# Exploring a minibinder's interface, mutation by mutation

The target is the HAT C-terminal dimerisation domain-containing protein from Pteriomorphia.

Target sequence: MKEVLDTRWLSHDRAVTAIRECLPALIASLEREASERSDATAAGLAMFVKTTKFVASIHMMSDILPHLARLSKTFQKTDIDFTLIETLVSATQITITKLIEQPGHYMQSLPTCLDSLSEYGVRLRQSDIDNFKRDIYQPYLENVIQNLHDRFPDNPVLDALSVMDPDLLNAEDPSLNEWVQHIKLKTLAKHFKSVGSEIEVLEEWETLRTLLVKECKDMTFRKTMNKVASLGTLYPCLSKYAAIGLVLPVSTADCERCFSCLNRVKTCLRNRLCQKVLNCLMHISIEGPKEEAFDFDKCVVTFGKLKQRKISTK

Starting minibinder: SYEEYIRLMMYAIVLILFILANSGTPEERRRYVELAELLLREKGPEFTEDVRRQMREFIRKYR

Co-folded model of the target and the binder:
């Protein structure tokens, strides 16, 4: 996860930007290689790139990738605040959701780009672009949002740790009844098998619940976790769960803390299985030189010089 | 150089190829599969094994 997010989105953003800024020069270079060297690869690429759907996709990606690249750059830091990560992921999801309703700057500039290509003498293969928003744009953005959710789920472990929240226990909330409490504890035991068995965890809970209600009333969740983590002699399993919770960000929004919420999440994921191909596209990486070693700006300048020569007037 | 620039661009182009195939017509998908086969044959060593695997899966799915 970290490697995919930290490096690959930055490289994709720079590559898409280079293609967009130098599109006439890229096409001319591919056509020259196809003609002068009989390069079948260059000919195939030229035919693919010279379509209205490809050009539209470049502009779509130009609106989306900077947001993912910013998120990836944040993950490259070694002293990162995990609370900041959750906030940035949520902000990224909100931003991409808004792009579904209001196409971004580059999608809005697409007609200008198409006109500019015609002025350079570039003939695009006509394709049905009338349904681009419905058939490509919206499904792709929805898939990006879902992939972010799958990579950064509402963490079922963090949700299960809410069982130890004294505010919820004291409120006698029906969504955290005794049955739900046991499900959350079994989730923790299943995930952290080396900490203790399900039976051991439930036995510890019988008395810890009372301690939380009586002695941790009005304490914050984090202060409560500190107290429980210090009780390793009395609660060897649950104290370790509390210590884990202190290391993880616990500001993740909980949707619901009942059994029905878990079933809705499973149903939503099942209904999105048909997007599997688009999900794989989120994991494609470039293994060329690391981003720092490759000079994208030099490549853009080189293509810019070719553009100037072609449009120079005498 | 041209080869260095095309290598950089090929990963972005492959990404868009996969996106477009998901909603493409059968004729468009056939052309996309042919391009993917060509890229894998002619430029395969320049891709990672993970990307080559994904390209093979793409070809199998739409062939």
């Amino acid at each position: 996860m970290k490697e995919v997010l930290d490096t690959r989105w930055l490289s994709h953003d720079r590559a898409v930007t280079a293609i967009r800024e130098c599109l006439p020069a890229l096409i001319a270079s591919l056509e020259r290689e196809a003609s002068e060297r009989s390069d079948a690869t260059a000919a195939g690429l030229a035919m693919f790139v010279k379509t209205t759907k490809f050009v539209a996709s470049i502009h779509m990606m130009s609106d989306i990738l900077p947001h993912l690249a910013r998120l990836s750059k944040t993950f490259q830091k070694t002293d990162i605040d995990f609370t900041l990560i959750e906030t940035l992921v949520s902000a990224t999801q909100i931003t991409i959701t808004k792009l579904i309703e209001q196409p971004g700057h580059y999608m809005q500039s697409l007609p200008t780009c198409l006109d500019s290509l015609s002025e350079y003498g570039v003939r695009l293969r006509q394709s049905d672009i009338d349904n681009f928003k419905r058939d490509i744009y919206q499904p792709y953005l929805e898939n990006v949002i879902q992939n972010l959710h799958d990579r950064f789920p509402d963490n079922p472990v963090l949700d299960a740790l809410s069982v130890m929240d004294p505010d919820l226990l004291n409120a006698e909330d029906p969504s955290l009844n005794e049955w739900v409490q046991h499900i959350k504890l079994k989730t923790l035991a299943k995930h952290f098998k080396s900490v203790g068995s399900e039976i051991e965890v439930l036995e510890e809970w019988e008395t810890l619940r009372t301690l939380l209600v009586k002695e941790c009333k009005d304490m914050t969740f984090r202060k409560t976790m500190n107290k429980v983590a210090s009780l390793g002699t009395l609660y060897p399993c649950l104290s370790k769960y509390a210590a884990i919770g202190l290391v993880l960000p616990v500001s993740t929004a909980d949707c619901e803390r009942c059994f029905s919420c878990l079933n809705r999440v499973k149903t939503c994921l099942r209904n999105r299985l048909c997007q599997k191909v688009l999900n794989c596209l989120m994991h494609i990486s470039i293994e060329g030189p690391k981003e720092e070693a490759f000079d994208f700006d030099k490549c853009v300048v080189t293509f810019g010089k070719l553009k100037q020569r072609k449009i120079s007037t005498k | 150089s041209y080869e260095e620039y095309i290598r950089l661009m090929m990963y972005a182009i492959v990404l868009i190829l996969f996106i477009l195939a998901n909603s493409g017509t059968p004729e468009e998908r056939r052309r996309y599969v042919e391009l993917a086969e060509l890229l894998l044959r002619e430029k395969g060593p320049e891709f990672t094994e993970d990307v080559r695997r994904q390209m093979r899966e793409f070809i199998r799915k739409y062939r």

Every structure and binding outcome here is computed, not measured.

## The early turns of helix 1

What does S1G do to predicted binding? Nothing notable. Neither serine nor glycine at the binder's tip keeps hold of the target, though the pose moves. Only improvements are carried forward, so Ser1 stays.

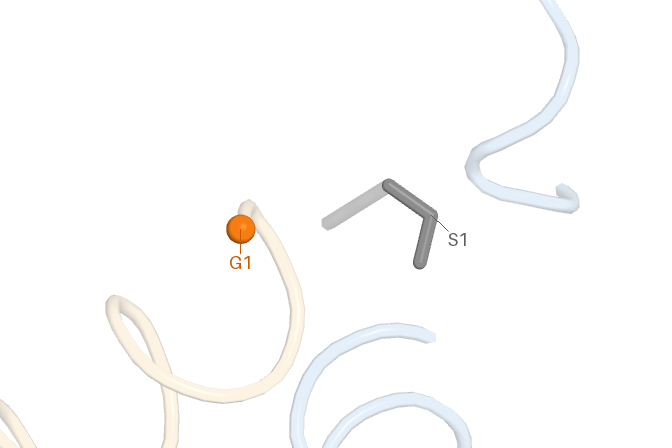
S1G, with no target residue near enough to draw; close-ups show old side chains gray, new ones orange and target residues blue. In every panel, a dashed line is a polar contact in that particular model; only those that persist from model to model count as bonds in the text.

How does predicted affinity change with A12G? It rises, making this the best design so far. Binder Ala12 grazes target Ala15, Val16 and Ile19, and glycine still brushes Ala15 and Ile19. Losing the methyl may let the helix settle better: binder Tyr5, Leu8 and Met10 gain contacts with target Ala18, Arg14 and Leu45, respectively.

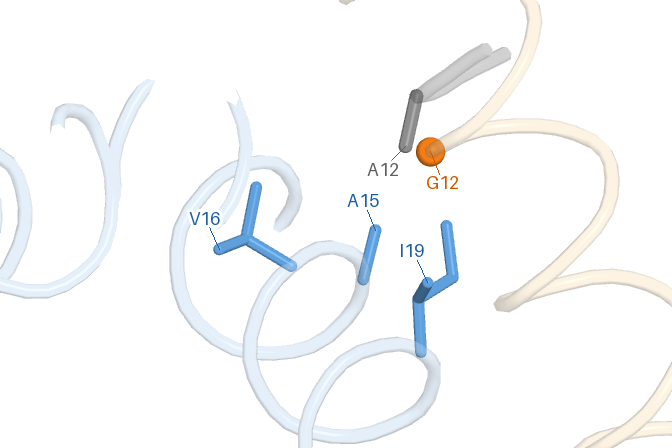
A12G beside target Ala15, Val16 and Ile19.

Does predicted binding survive L8F+M10Q+E42V intact? No, it weakens sharply. Binder Phe8 trades target Ala18 for Ser11, Pro289 and Phe294, while Gln10 loses methionine's contact with target Leu45. On binder helix 2, position 42 still skims target Thr41. The lost nonpolar contact or the altered pose may be responsible, but no mutation is isolated.

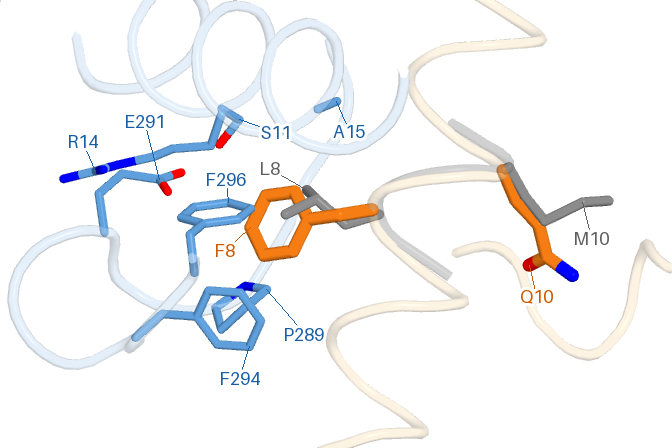
L8F+M10Q with target Ser11, Arg14, Ala15, Pro289 and Phe294.

How would you describe the impact of L8W on modelled binding? Negligible, most likely. Like leucine, binder Trp8 rests against target Arg14 and Ala15, but it exchanges Ala18 for Ser11. The large ring fits without evident benefit.

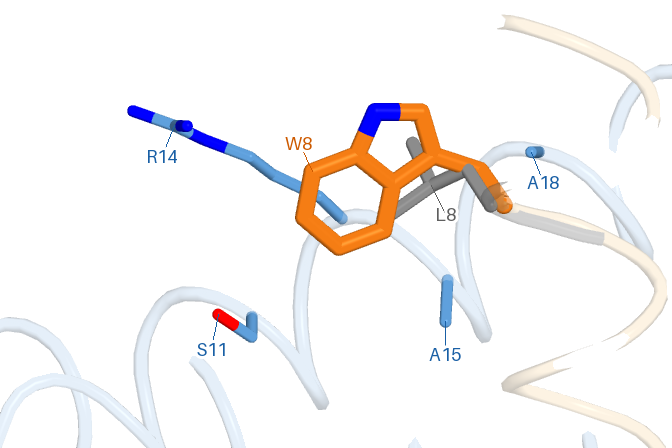
L8W beside target Ser11, Arg14, Ala15 and Ala18.

What is L8H expected to do to binding? Very little. Binder His8 keeps target Ala15 but gives up Arg14 and Ala18, and binder Arg31 nears the like-charged target Arg125. Position 8 appears tolerant of different shapes and polarities.

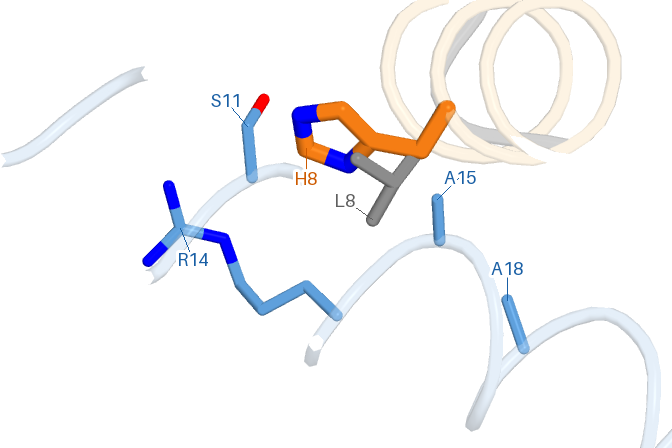
L8H beside target Ser11, Arg14, Ala15 and Ala18.

## Along helices 1 and 2

What happens to predicted affinity with L8I+L35N+E42Q? It falls steeply. Binder Ile8 retains target Arg14 and Ala15, and Gln42 gains a hydrogen bond to target Thr41. However, binder Leu35 on helix 2 lies against target Gly44, Leu45 and Phe48, whereas asparagine hardly reaches Gly44. Binder Met10 and Leu39 also lose target Leu45. A polar group on this greasy patch is a plausible cause, though not separated here.

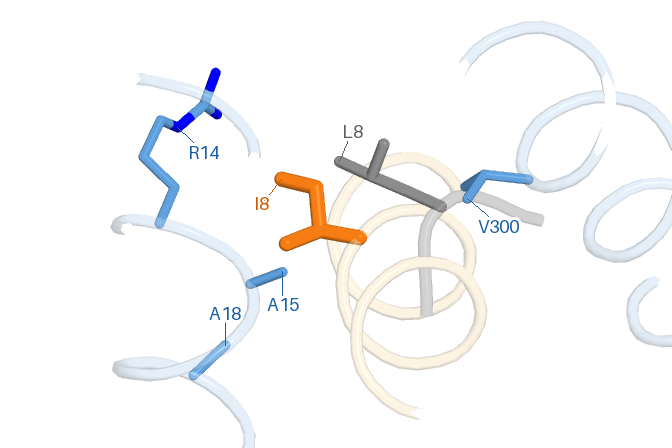
L8I with target Arg14, Ala15, Ala18 and Val300.

Does modelled binding come through L15Y intact? Yes, about unchanged. Midway along helix 1, binder Tyr15 keeps leucine's contact with target His12, adds Met61 and hydrogen-bonds to Tyr140. Binder Arg31 again approaches target Arg125, but why the additions bring no gain is unclear.

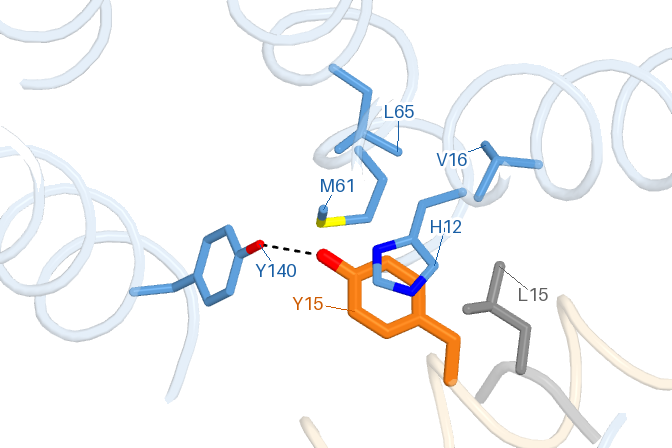
L15Y among target His12, Met61 and Tyr140.

What is the predicted impact of G12F on binding? Negative, most likely. Binder Phe12 reaches target Val16, Ile19, Ile58, Met61 and Leu65, far beyond glycine's reach. Yet the binder moves: its Tyr5 loses target Cys22 and a hydrogen bond to the Ala18 backbone, and its Leu8 leaves target Arg14. The ring may wedge the helix out of place.

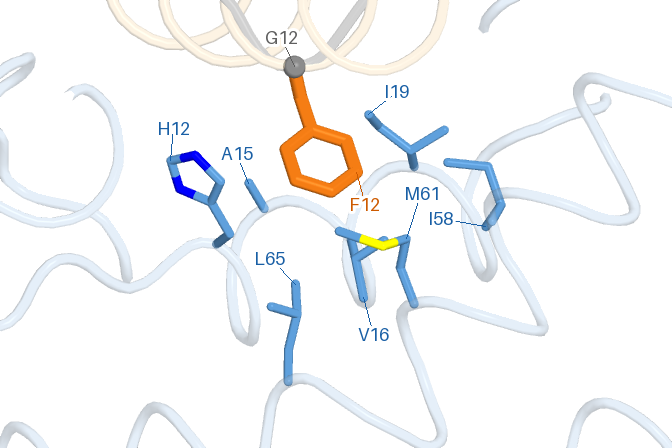
G12F among target Val16, Ile19, Ile58, Met61 and Leu65.

What does M9F+G12Y+I16L do to computed binding? It weakens it greatly. Binder Phe9 keeps target Ile19 and Leu26 and swaps Ala18 for Leu30, Leu45 and Val49. Binder Tyr12 presses on target Val16 and Ile19, while binder Leu16 loses target Ile58. The Tyr5 hydrogen bond disappears as it does with G12F, suggesting crowding at position 12, although any of these mutations could contribute.

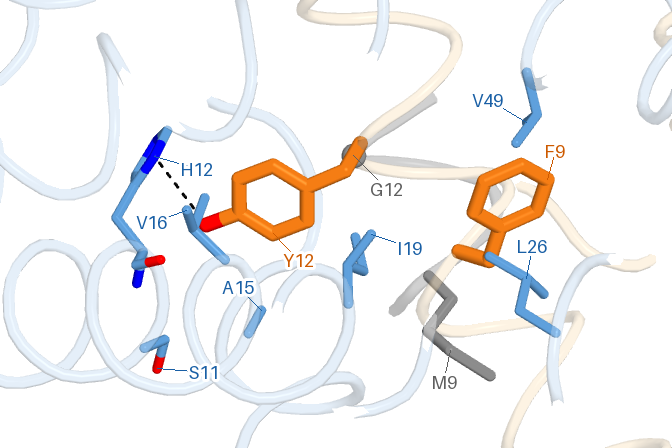
M9F+G12Y with target Val16, Ile19, Leu26 and Val49.

How does predicted affinity respond to I13A? It holds steady. Binder Ile13 on helix 1 nestles against target Leu45, Phe48, Val49 and Phe54, a patch that alanine only brushes. The contacts do not explain why losing this hydrophobic packing costs so little.

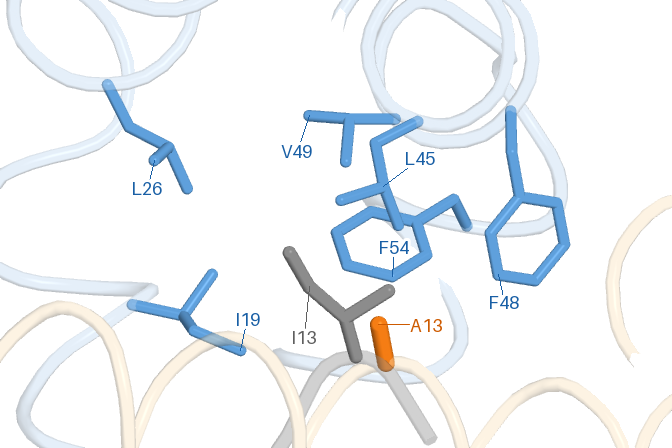
I13A facing target Leu45, Phe48, Val49 and Phe54.

Is binding predicted to survive L8W+E28D+E42Q intact? No, it weakens. Binder Trp8 leaves target Ala18 for Ser11, Gly288 and Pro289. On binder helix 2, Asp28 preserves the salt bridge to target Lys53, and Gln42 sits more firmly on target Thr41. Since L8W alone is neutral, the cost probably involves the other mutations or the combination.

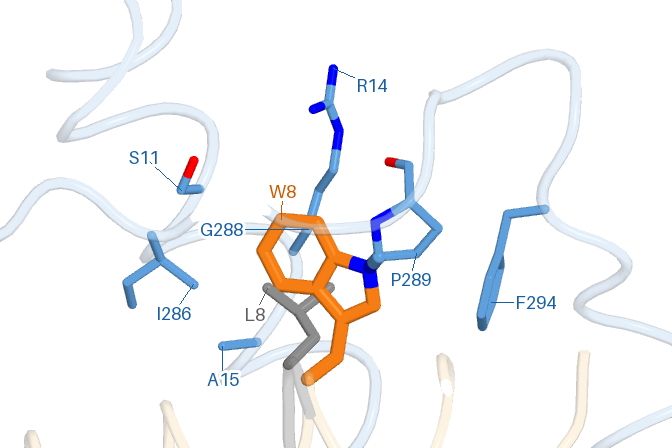
L8W with target Ser11, Arg14, Ala15, Gly288 and Pro289.

How would you describe the impact of L35Q on predicted binding? Strongly negative, most likely. Binder Gln35 keeps target Gly44 and hydrogen-bonds to the Leu45 backbone, but forfeits leucine's packing against Leu45 and Phe48. Binder Leu39 and Lys43 also slip off target Leu45 and Thr41. As asparagine hinted, an amide seems a poor replacement for a hydrophobic anchor here.

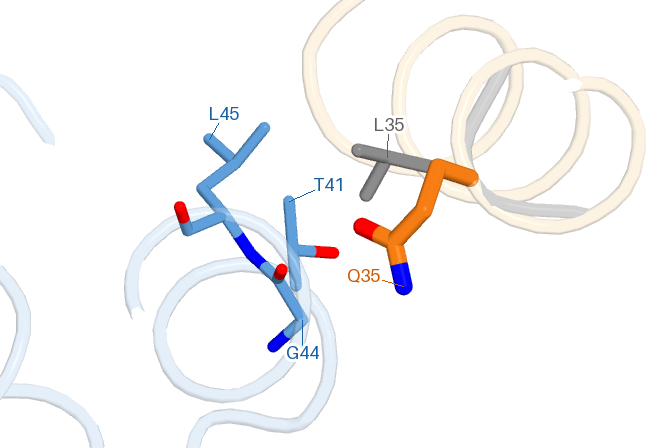
L35Q beside target Thr41, Gly44 and Leu45.

What does L15M do to modelled binding? Nothing notable. The binder repositions, but its Met15 leans on target His12 as leucine does, one nonpolar side chain apparently standing in for another.

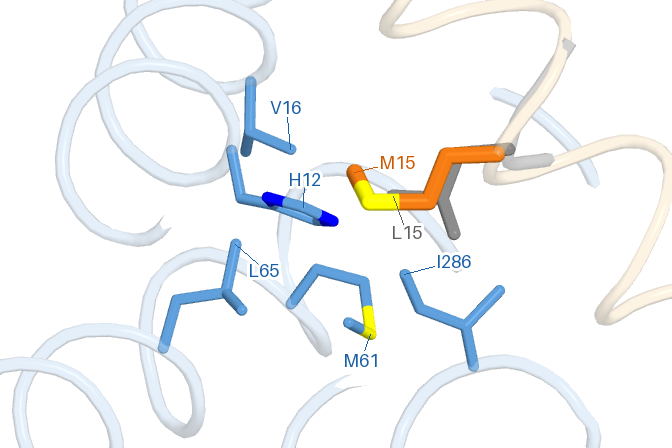
L15M near target His12, Val16 and Met61.

## The hydrophobic face and helix 3

How does predicted affinity change with M9I+E46Y+F58A? It rises, and all three mutations join the best design so far. Binder Ile9 keeps target Ile19 and Leu26 and exchanges Ala18 for Cys22, so its compact, branched shape may suit this nonpolar spot. Binder positions 46 (helix 2) and 58 (helix 3) make no lasting target contact before or after, but could act through the fold. The credit cannot be divided.

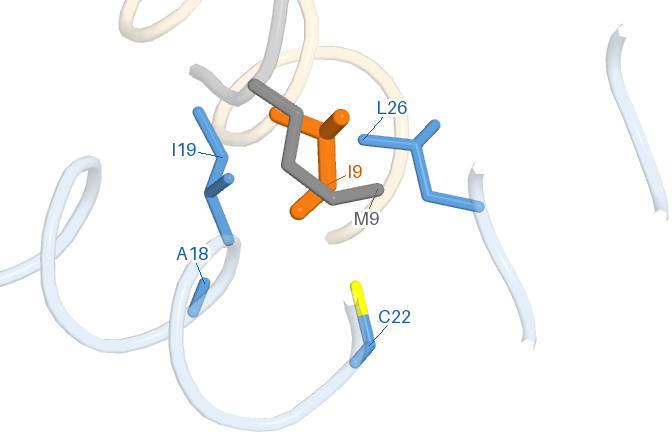
M9I beside target Ala18, Ile19, Cys22 and Leu26.

Does predicted binding withstand M10L? Yes, it stays level. Either side chain at binder position 10 only skims target Leu45. Binder Tyr5, Ile13 and Ile16 pick up target Cys22, Leu45 and Phe48, respectively, without a clear benefit.

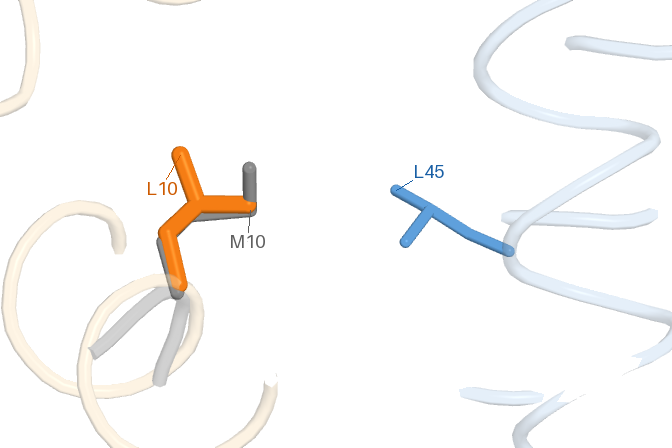
M10L beside target Leu45.

What impact is L17I+G44P+Q54E expected to have on binding? Negligible, most likely. Binder Ile17 meets target Phe48 as leucine does, and binder position 44 still has no stable target partner. On helix 3, binder Glu54 replaces a glancing contact with target His283 by a salt bridge to Arg8. Such charge pairs often gain little because water competes for them.

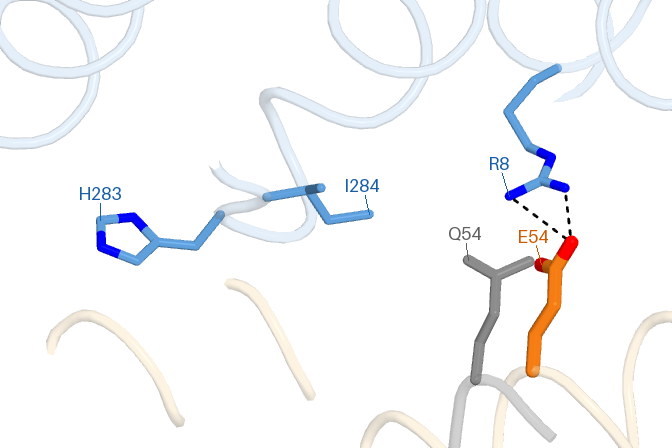
Q54E with target Arg8, His283 and Ile284.

What does L20M+Q54R+Y62F do to predicted binding? It weakens it. Binder Met20 on helix 1 keeps target Phe48 and Lys53 but trades Ile136 for Phe54. Binder Arg54 only grazes target Cys280, His283 and Glu287, and binder position 62 goes from brushing target Cys280 to resting on Val277. Losing target Ile136 may matter, but this round does not isolate it.

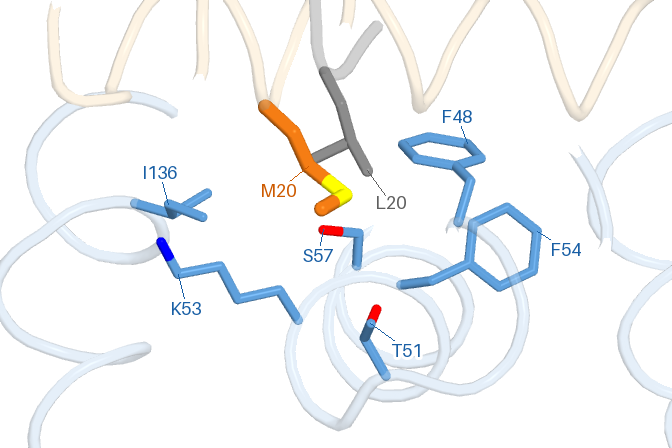
L20M among target Phe48, Lys53, Phe54 and Ile136.

## The whole interface

The overall best design carries M9I+A12G+E46Y+F58A and is predicted to bind far better than the start, with a confidently modelled interface.

Final sequence: SYEEYIRLIMYGIVLILFILANSGTPEERRRYVELAELLLREKGPYFTEDVRRQMREAIRKYR

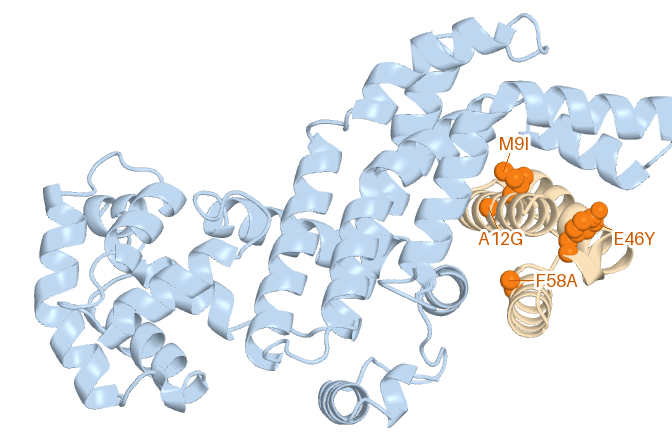
The final complex, with the target pale blue, the binder pale orange and the changed side chains as orange spheres.

What does this target want from a binder? The predictions favor a hydrophobic face on helix 1: Ile9 against target Ile19, Cys22 and Leu26; Ile16 against target Phe54 and Ile58; Ile19 against target Met61 and Tyr140; and Leu17 and Leu20 against target Phe48. On helix 2, binder Leu35 is the best-supported anchor, with Tyr32 and Leu39 helping to cover target Phe48 and Leu45. Binder Glu28, Lys43 and Glu57 form salt bridges with target Lys53, Asp39 and Lys290, though none is tested alone.

Binder positions 8, 13 and 15 tolerate the single mutations tried. Above all, the predictions favor glycine at binder position 12 and leucine at 35, avoiding aromatic bulk at the first and polar amides at the second, even when these bring new contacts.